The target is a nucleotidyltransferase domain-containing protein from the Patescibacteria group, and the sequence shown may be only one domain of it. Enzymes of this broad class transfer nucleotide groups onto other molecules.

Target sequence: MDARYLEEIKAILKKYLNQNQRVFLFGSRAAGTAHKYSDVDIAIEADQPLDPATKVKLEESFENSNVPFRVDIVDFSQVSEDFKAVAKQHLLPL

The binder is a nanobody, a single antibody domain that reaches its target mainly through three loops, CDR1, CDR2 and CDR3.

Starting nanobody, the first parent sequence: EVQLVESGGGLVQPGGSLRLSCAASGSISDFIEMAWYRQAPGKGRELVAGIVGESMIVYADSVKGRFTISRDNAKNTLYLQMNSLRPEDTAVYYCAFSRIGGETRDIIEYWGQGTLVTVSS

In silico complex, binder last:
Amino acid sequence: MDARYLEEIKAILKKYLNQNQRVFLFGSRAAGTAHKYSDVDIAIEADQPLDPATKVKLEESFENSNVPFRVDIVDFSQVSEDFKAVAKQHLLPL
Amino acid sequence: EVQLVESGGGLVQPGGSLRLSCAASGSISDFIEMAWYRQAPGKGRELVAGIVGESMIVYADSVKGRFTISRDNAKNTLYLQMNSLRPEDTAVYYCAFSRIGGETRDIIEYWGQGTLVTVSS
């Protein structure tokens, strides 16, 4: 992924999220199997579920941005503990 | 309500292959997690492979390199390709799907009834 798009993604995330919410890249881009137009999959992990209004604002910001990919946001508070125990070995921190 | 039906189980020799299917009665495109679990006799249920979001895939260490999870959103089906099967893979295999319930943000979980895989010489 072009570094300018990654920095724009980080800037949008930082605008709406705080230090208590950890953010990770996952999926094909984290695994190194992405092609030019692959989606960008973002996992957000915190002690509380992501506020739905915040998720909408993030989605709207990505839609209105210069980022040419679909950015999917997954709230890891809504993912099984079994999955998370394995997945955390393969996440890239943003 | 979504119903999940597994198929593709059966008796196979060690080293053989099977492909499991999990057909959903509705769209699978909005599920946050789709996974295969297995339960051997006298043991607890364990995660075998899972997908979260579009492409976050994990495998249990015991199956890594032998099993491949995939999905087909157009057919509303989750798959598990099982290669190089071993006797210790003998179990009932279940698919499990989860999504966020509307405005409440509750997790809604759906489970299939299971399909038996027996690996025996």

Residues in both chains are numbered sequentially along the sequences shown. The site on the target mixes greasy and acidic surface. Phe83, Val86 and Ala87 lie on a helix, Phe26 and Val74 on strands, and Val79 and Ser80 in a loop, with Asp41, Asp72 and Asp82 close by. In the starting model, the binder's CDR2 residues Val52, Met56 and Val58 cover much of the greasy part. Glu33 in CDR1 hydrogen-bonds to Ser80, Tyr37 and Leu47 in the framework meet Asp82, and Ile100 in CDR3 rests against Gln78.

Every structure and every binding result here is computed; nothing has been measured at the bench. Each step changes the current parent sequence, and a variant becomes the new parent only if it is predicted to bind better.

Problem: Two CDR2 positions change together, G50A and Y59V. Assuming this variant were built, would it beat the parent sequence at binding the target?

Solution: Most likely, yes; the predicted gain is plain, and both changes carry forward. Gly50 only grazes the target's Phe83, while Ala50 sits firmly against it. Position 59 touches Val86 lightly before and after. The extra methyl group beside an aromatic ring may help, but the two changes are not tested apart.

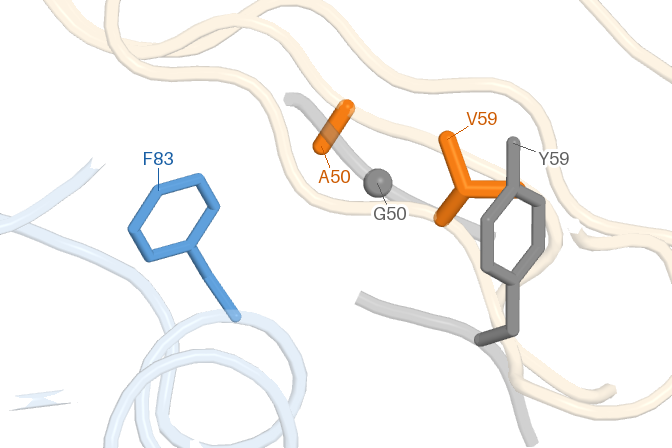
G50A and Y59V near the target's Phe83, with old side chains gray, new ones orange and target residues blue. The close-ups each come from a single predicted structure, whose polar contacts are dashed; some don't hold up in repeat predictions, and the text doesn't count them.

Problem: The next step is a single CDR2 change, M56A. What's the predicted verdict on binding?

Solution: Indifferent: no real change is expected, so Met56 stays in the parent. Met56 lies against the target's Phe26, Asp41, Ile42, Ala43 and Val74, and Ala56 keeps only light contacts. Elsewhere, the binder's Ser55 gains a hydrogen bond to Asp72, while Arg105 loses its contact with Pro52. The new hydrogen bond may offset some of the lost greasy contact.

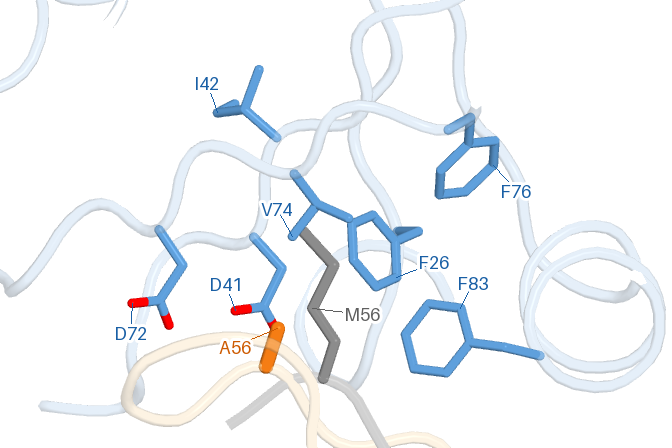
M56A among the target's Phe26, Asp41, Ile42, Asp72, Val74, Phe76 and Phe83.

Problem: V52M puts a longer greasy side chain in the middle of CDR2. Honestly, is it bad news for binding?

Solution: Yes, predicted binding suffers badly, and the parent sequence stands. Val52 nestles against the target's Val74, Val79 and Phe83. With Met52 the model no longer places the binder reliably, so no new contacts can be read. Met is as greasy as Val but longer, so a shortage of room is a reasonable inference.

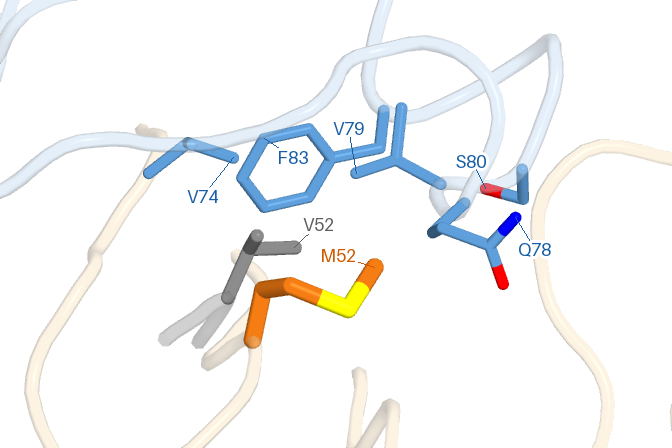
V52M near the target's Val74, Gln78, Val79, Ser80 and Phe83.

Problem: V52G and S55R arrive together in CDR2. Assuming the variant were built, would it beat the parent sequence?

Solution: Probably not; it is predicted to fall far short, and neither change is kept. In the parent, Val52 covers Val74, Val79 and Phe83, while Ser55 hydrogen-bonds to Asp41 and, through its backbone, to Asp72. The variant has no dependable pose. Gly52 has no side chain to cover the greasy patch, which may contribute, but the pair leaves Arg55's share unknown.

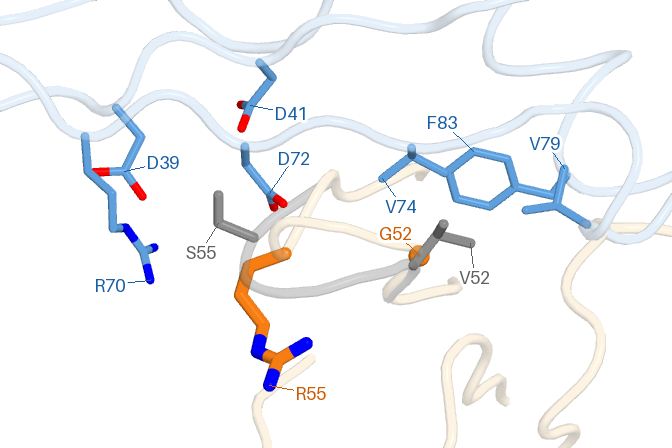
V52G and S55R laid onto the earlier design's pose, with the target's Asp39, Asp41, Arg70, Asp72, Val74, Val79 and Phe83.

Problem: E33L in CDR1 is paired with A50Y in CDR2. What's the predicted verdict on binding?

Solution: Unfavorable: much weaker binding is expected, and the parent sequence is unchanged. Glu33's side chain hydrogen-bonds to Ser80, including its backbone, and Ala50 lies against Phe83. The model cannot settle where the altered binder sits. Leu33 cannot form those hydrogen bonds, a likely cost, though the bulky Tyr50 could be just as much to blame.

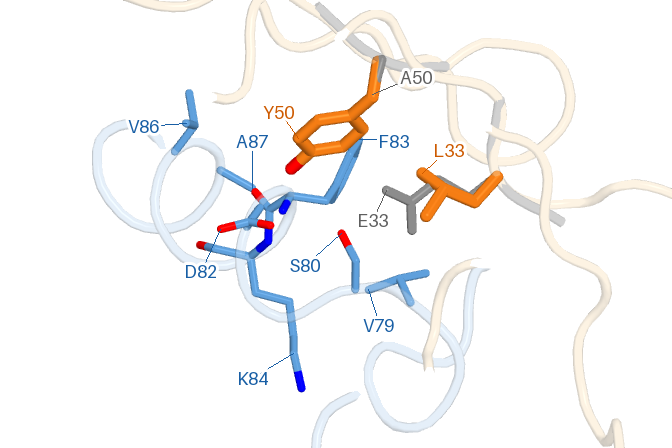
E33L and A50Y laid onto the earlier design's pose, with the target's Val79, Ser80, Asp82, Phe83, Lys84, Val86 and Ala87.

Problem: V58T in CDR2 comes with R105E in CDR3. Honestly, is this pair bad news for binding?

Solution: Yes, binding is predicted to drop sharply, so Val58 and Arg105 remain. Val58 fills in against Phe83, Val86 and Ala87, and Arg105 rests on Pro52. No trustworthy pose emerges for the variant. Thr is close to Val in size but more polar, a plausible mismatch for this greasy spot; the effect of reversing the charge at 105 is not separated out.

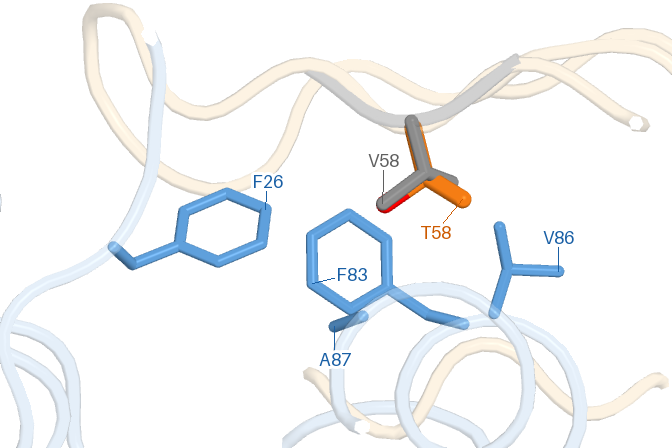
V58T laid onto the earlier design's pose, with the target's Phe26, Phe83, Val86 and Ala87.

Problem: E54R reverses a charge in CDR2, and it is tested alone. Assuming the variant were built, would it beat the parent sequence?

Solution: Most likely, yes; predicted binding is plainly better, and Arg54 joins the parent. This is a surprise, because Glu54 forms a salt bridge with the target's Arg70, and Arg54 puts two positive charges near each other instead. The backbone hydrogen bond to Asp72 survives, and the new side chain lies along both Arg70 and Asp72. Attraction to the negative Asp72 may help, but the contacts do not fully explain the gain.

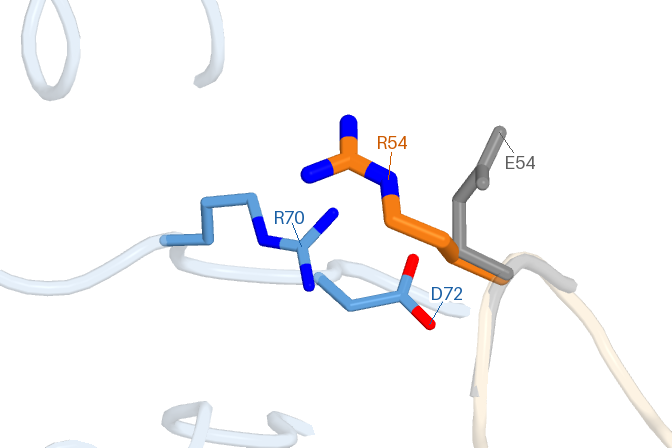
E54R beside the target's Arg70 and Asp72.

Problem: V52A trims one CDR2 side chain, while V59Y restores the tyrosine found in the starting nanobody. What's the predicted verdict on binding?

Solution: Favorable: plainly stronger binding is expected, and both changes carry forward. Ala52 keeps Phe83 but gives up Val74 and Val79. Position 59 still only brushes Val86. Meanwhile, Glu33 and Met56 both gain contact with Phe83, though Met56 leaves Ile42. The smaller Ala52 may let its neighbors close in on that ring, but the credit belongs to the pair.

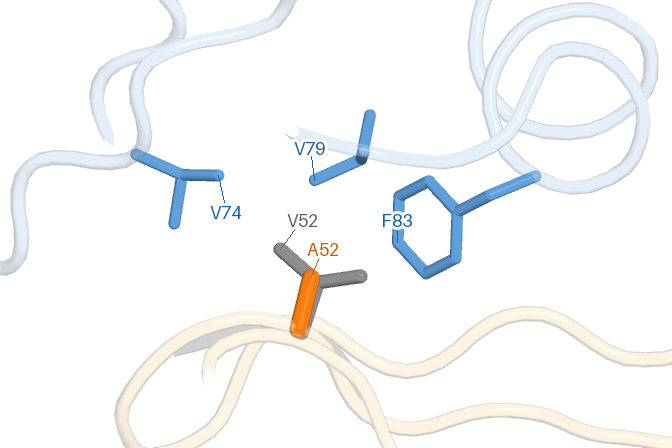
V52A near the target's Val74, Val79 and Phe83.

Problem: V58L in CDR2 and I100L in CDR3 swap greasy residues for greasy residues. Honestly, are they bad news for binding?

Solution: Yes, predicted binding falls steeply, and the parent sequence stays put. Yet the listed contacts hardly differ: residue 58 still meets Phe26, Phe83, Val86 and Ala87, and residue 100 still meets Gln78. The contacts therefore don't explain the loss. Leu58 is larger than Val58, so a tighter fit is one possibility, but nothing here proves it.

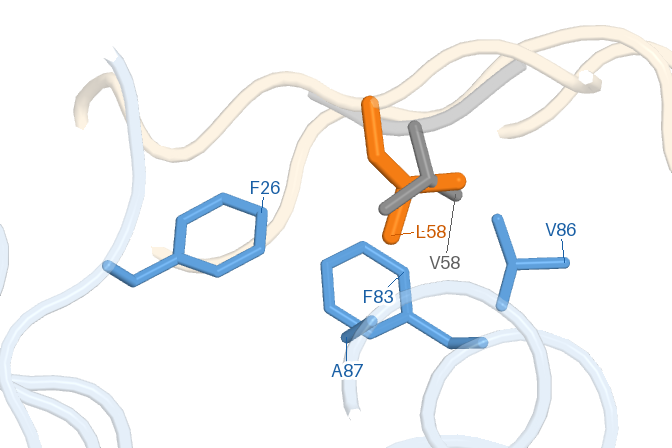
V58L among the target's Phe26, Phe83, Val86 and Ala87.

Problem: E33I in CDR1 joins S55D in CDR2. Assuming the variant were built, would it beat the parent sequence?

Solution: Probably not; it is expected to do far worse, and neither change is kept. Glu33 hydrogen-bonds to Ser80 and touches Phe83, and Ser55 hydrogen-bonds to Asp41. The variant's placement is too uncertain to read. Ile33 cannot replace the hydrogen bonds, and Asp55 would bring negative charge toward a negative residue; either could hurt.

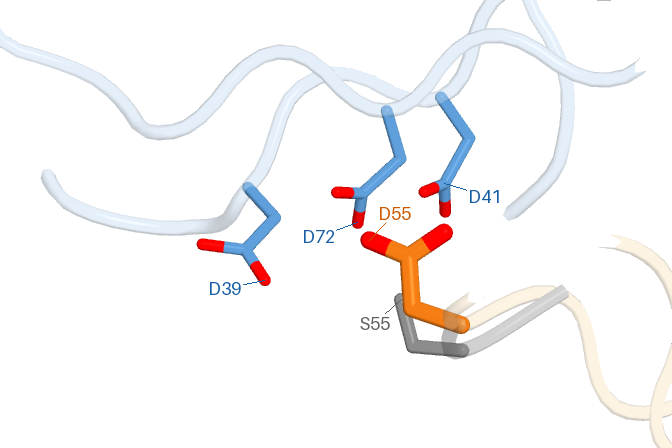
S55D laid onto the earlier design's pose, with the target's Asp39, Asp41 and Asp72.

Problem: R54D in CDR2 and R105N in CDR3 each remove a positive charge. What's the predicted verdict on binding?

Solution: Unfavorable: much weaker binding is predicted, so both arginines remain. Arg54 lies along Arg70 and Asp72, whereas Asp54 ends up near the target's Glu59, negative beside negative. Arg105 merely grazes Pro52, and Asn105 finds no lasting partner. Ser55 trades its hydrogen bond to Asp41 for one to Arg70, and Met56 gains Asp72 but loses Ala43 and Phe76. Charge repulsion at 54 probably contributes, though the pair is not split.

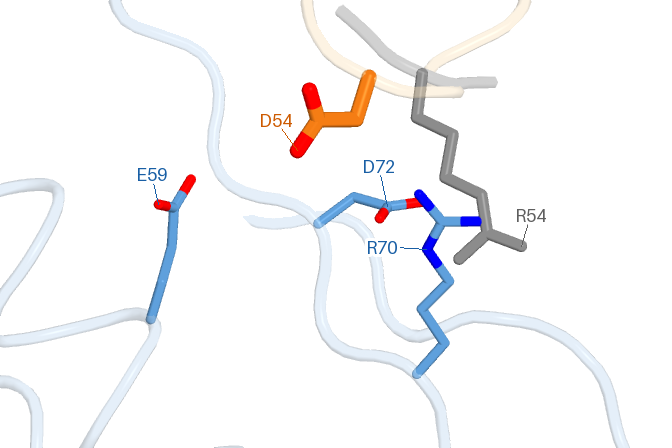
R54D with the target's Glu59, Arg70 and Asp72.

Problem: G53P and S55T sit two positions apart in CDR2. Honestly, is this pair bad news for binding?

Solution: Yes, predicted binding suffers heavily, and the parent sequence holds. Gly53 makes only slight contact with Val74, while Ser55 hydrogen-bonds to Asp41. The model gives no firm position for the changed loop. Proline is much stiffer than glycine, so lost flexibility may matter, but Thr55 cannot be cleared.

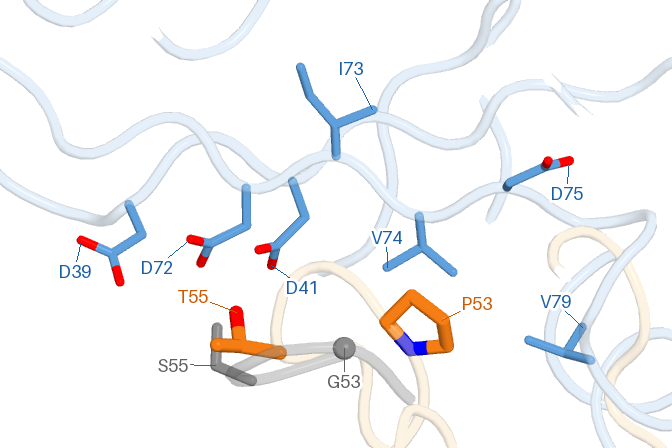
G53P and S55T laid onto the earlier design's pose, with the target's Asp39, Asp41, Asp72, Ile73, Val74, Asp75 and Val79.

Problem: A50P and V58Y both fall in CDR2. Assuming the variant were built, would it beat the parent sequence?

Solution: Probably not; a large predicted loss leaves the parent as it was. Ala50 rests on Phe83, and Val58 touches Phe26, Phe83, Val86 and Ala87. With both replaced, the binder's pose cannot be trusted. Tyr58 is much bulkier than Val58, which may be too much for this spot, but Pro50 is an equally open suspect.

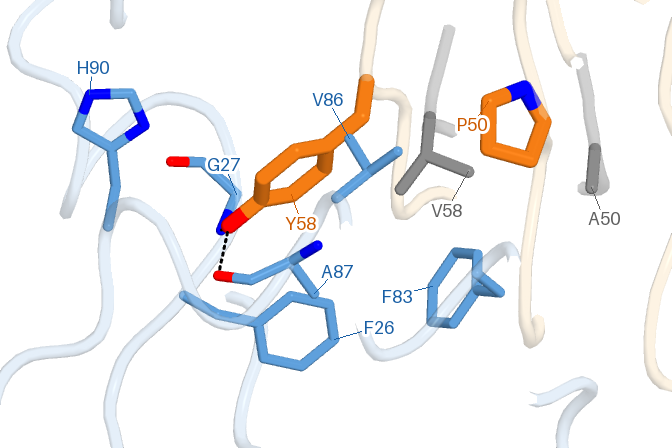
A50P and V58Y with the target's Phe26, Gly27, Phe83, Val86, Ala87 and His90.

Problem: I100T is a lone change in CDR3. What's the predicted verdict on binding?

Solution: Indifferent: no real change is expected, and Ile100 stays. Ile100 rests against Gln78, and Thr100 touches it only lightly. Gln78 is polar, so losing a greasy contact there may cost little.

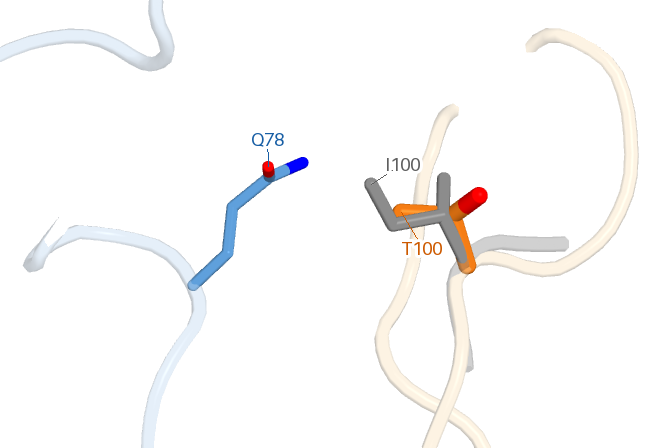
I100T beside the target's Gln78.

Problem: E33N in CDR1 is combined with S55H in CDR2. Honestly, is the pair bad news for binding?

Solution: Yes, binding is predicted to fall far, and the parent sequence remains. At stake are Glu33's hydrogen bonds to Ser80, its contact with Phe83, and Ser55's hydrogen bond to Asp41. No replacement contacts can be read with confidence. Asn33 is polar but shorter and uncharged, so it may not reach as Glu33 does; His55's part is unresolved.

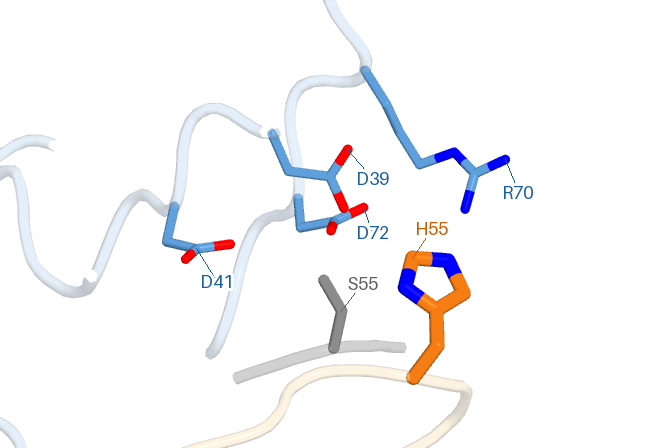
S55H near the target's Asp39, Asp41, Arg70 and Asp72.

Problem: I51L and M56Y are both CDR2 changes. Assuming the variant were built, would it beat the parent sequence?

Solution: Probably not; it is predicted to land far behind, and neither change is adopted. Ile51 has slight contact with Phe83, while Met56 spans Phe26, Asp41, Ala43, Val74, Phe76 and Phe83. The variant's pose is unreliable. Tyr56 is bulkier and more rigid than the flexible Met56, a possible cause, but Leu51 changes too.

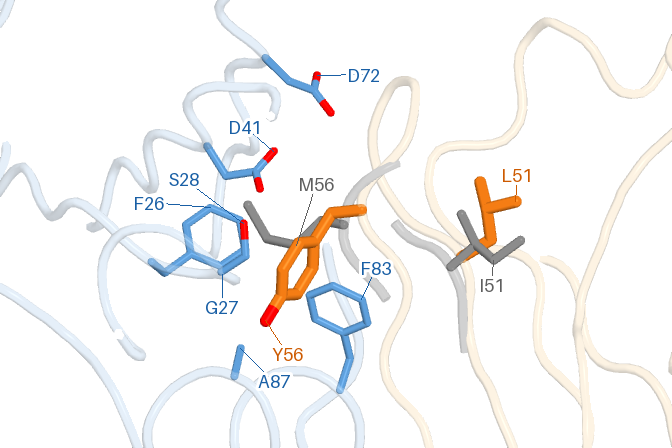
I51L and M56Y with the target's Phe26, Gly27, Ser28, Asp41, Asp72, Phe83 and Ala87.

Problem: G53A adds a methyl group in CDR2, and Y59A cuts a large side chain down. What's the predicted verdict on binding?

Solution: Unfavorable: much weaker binding is expected, and the parent sequence is kept. Ala53 actually makes fuller contact with Val74 than Gly53 does, and position 59 touches Val86 lightly either way. However, Ser55 loses its hydrogen bond to Asp41, and Met56 loses Ala43 and Phe76. Those losses may account for part of the drop, but which change causes them is unclear.

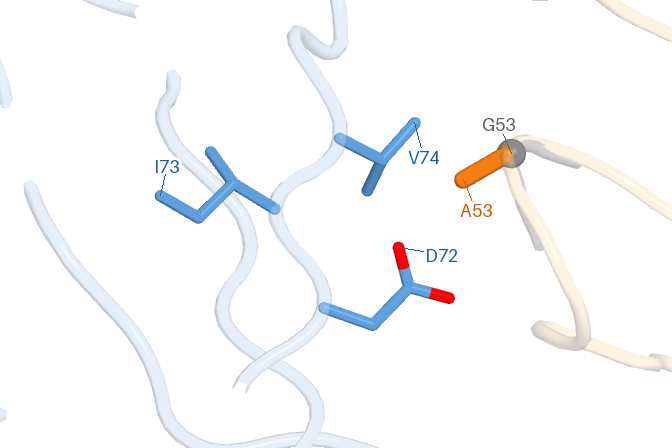
G53A near the target's Asp72, Ile73 and Val74.

The overall best is the parent sequence that enters this last step. It differs from the starting nanobody by G50A, V52A and E54R, with Tyr59 back in place, and it is predicted to bind far better than the start.

Final nanobody: EVQLVESGGGLVQPGGSLRLSCAASGSISDFIEMAWYRQAPGKGRELVAAIAGRSMIVYADSVKGRFTISRDNAKNTLYLQMNSLRPEDTAVYYCAFSRIGGETRDIIEYWGQGTLVTVSS

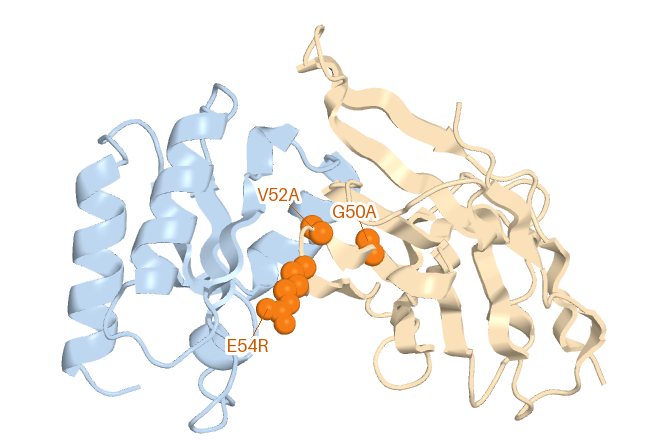
The whole final complex, with the target pale blue, the binder pale orange and the side chains that differ from the start as orange spheres.

What does this target want from a binder? The predictions favor a close-fitting CDR2 over the greasy patch around Phe83. Small side chains suit positions 50 and 52: alanine appears at both in the best design, while the longer Met52 fails on its own. Val58 looks worth keeping, since Thr, Leu and Tyr all accompany large losses, though always alongside a second change. Met56 offers broad greasy contact, yet Ala56 is predicted to do about as well in an earlier parent, so it is helpful rather than proven essential; Tyr56 appears only in a failing pair.

Polar contacts frame that patch. The predictions favor an acidic residue at 33 that can hydrogen-bond to Ser80; Leu, Ile and Asn there all coincide with steep losses, again in pairs. Ser55 is best left as a small hydrogen-bonding residue near Asp41, as Arg, Asp, Thr and His each feature in a failing pair. At 54, positive charge is favored, with Arg beating Glu in a clean test, even with the target's Arg70 nearby.

Gly53 is safest unchanged, and Tyr59 is a sensible default, though neither is tested alone. Position 100, facing Gln78, tolerates Thr and leaves some freedom. The main things to avoid are bulk at 50, 52 and 58, negative charge at 54 and 55, and the loss of Glu33.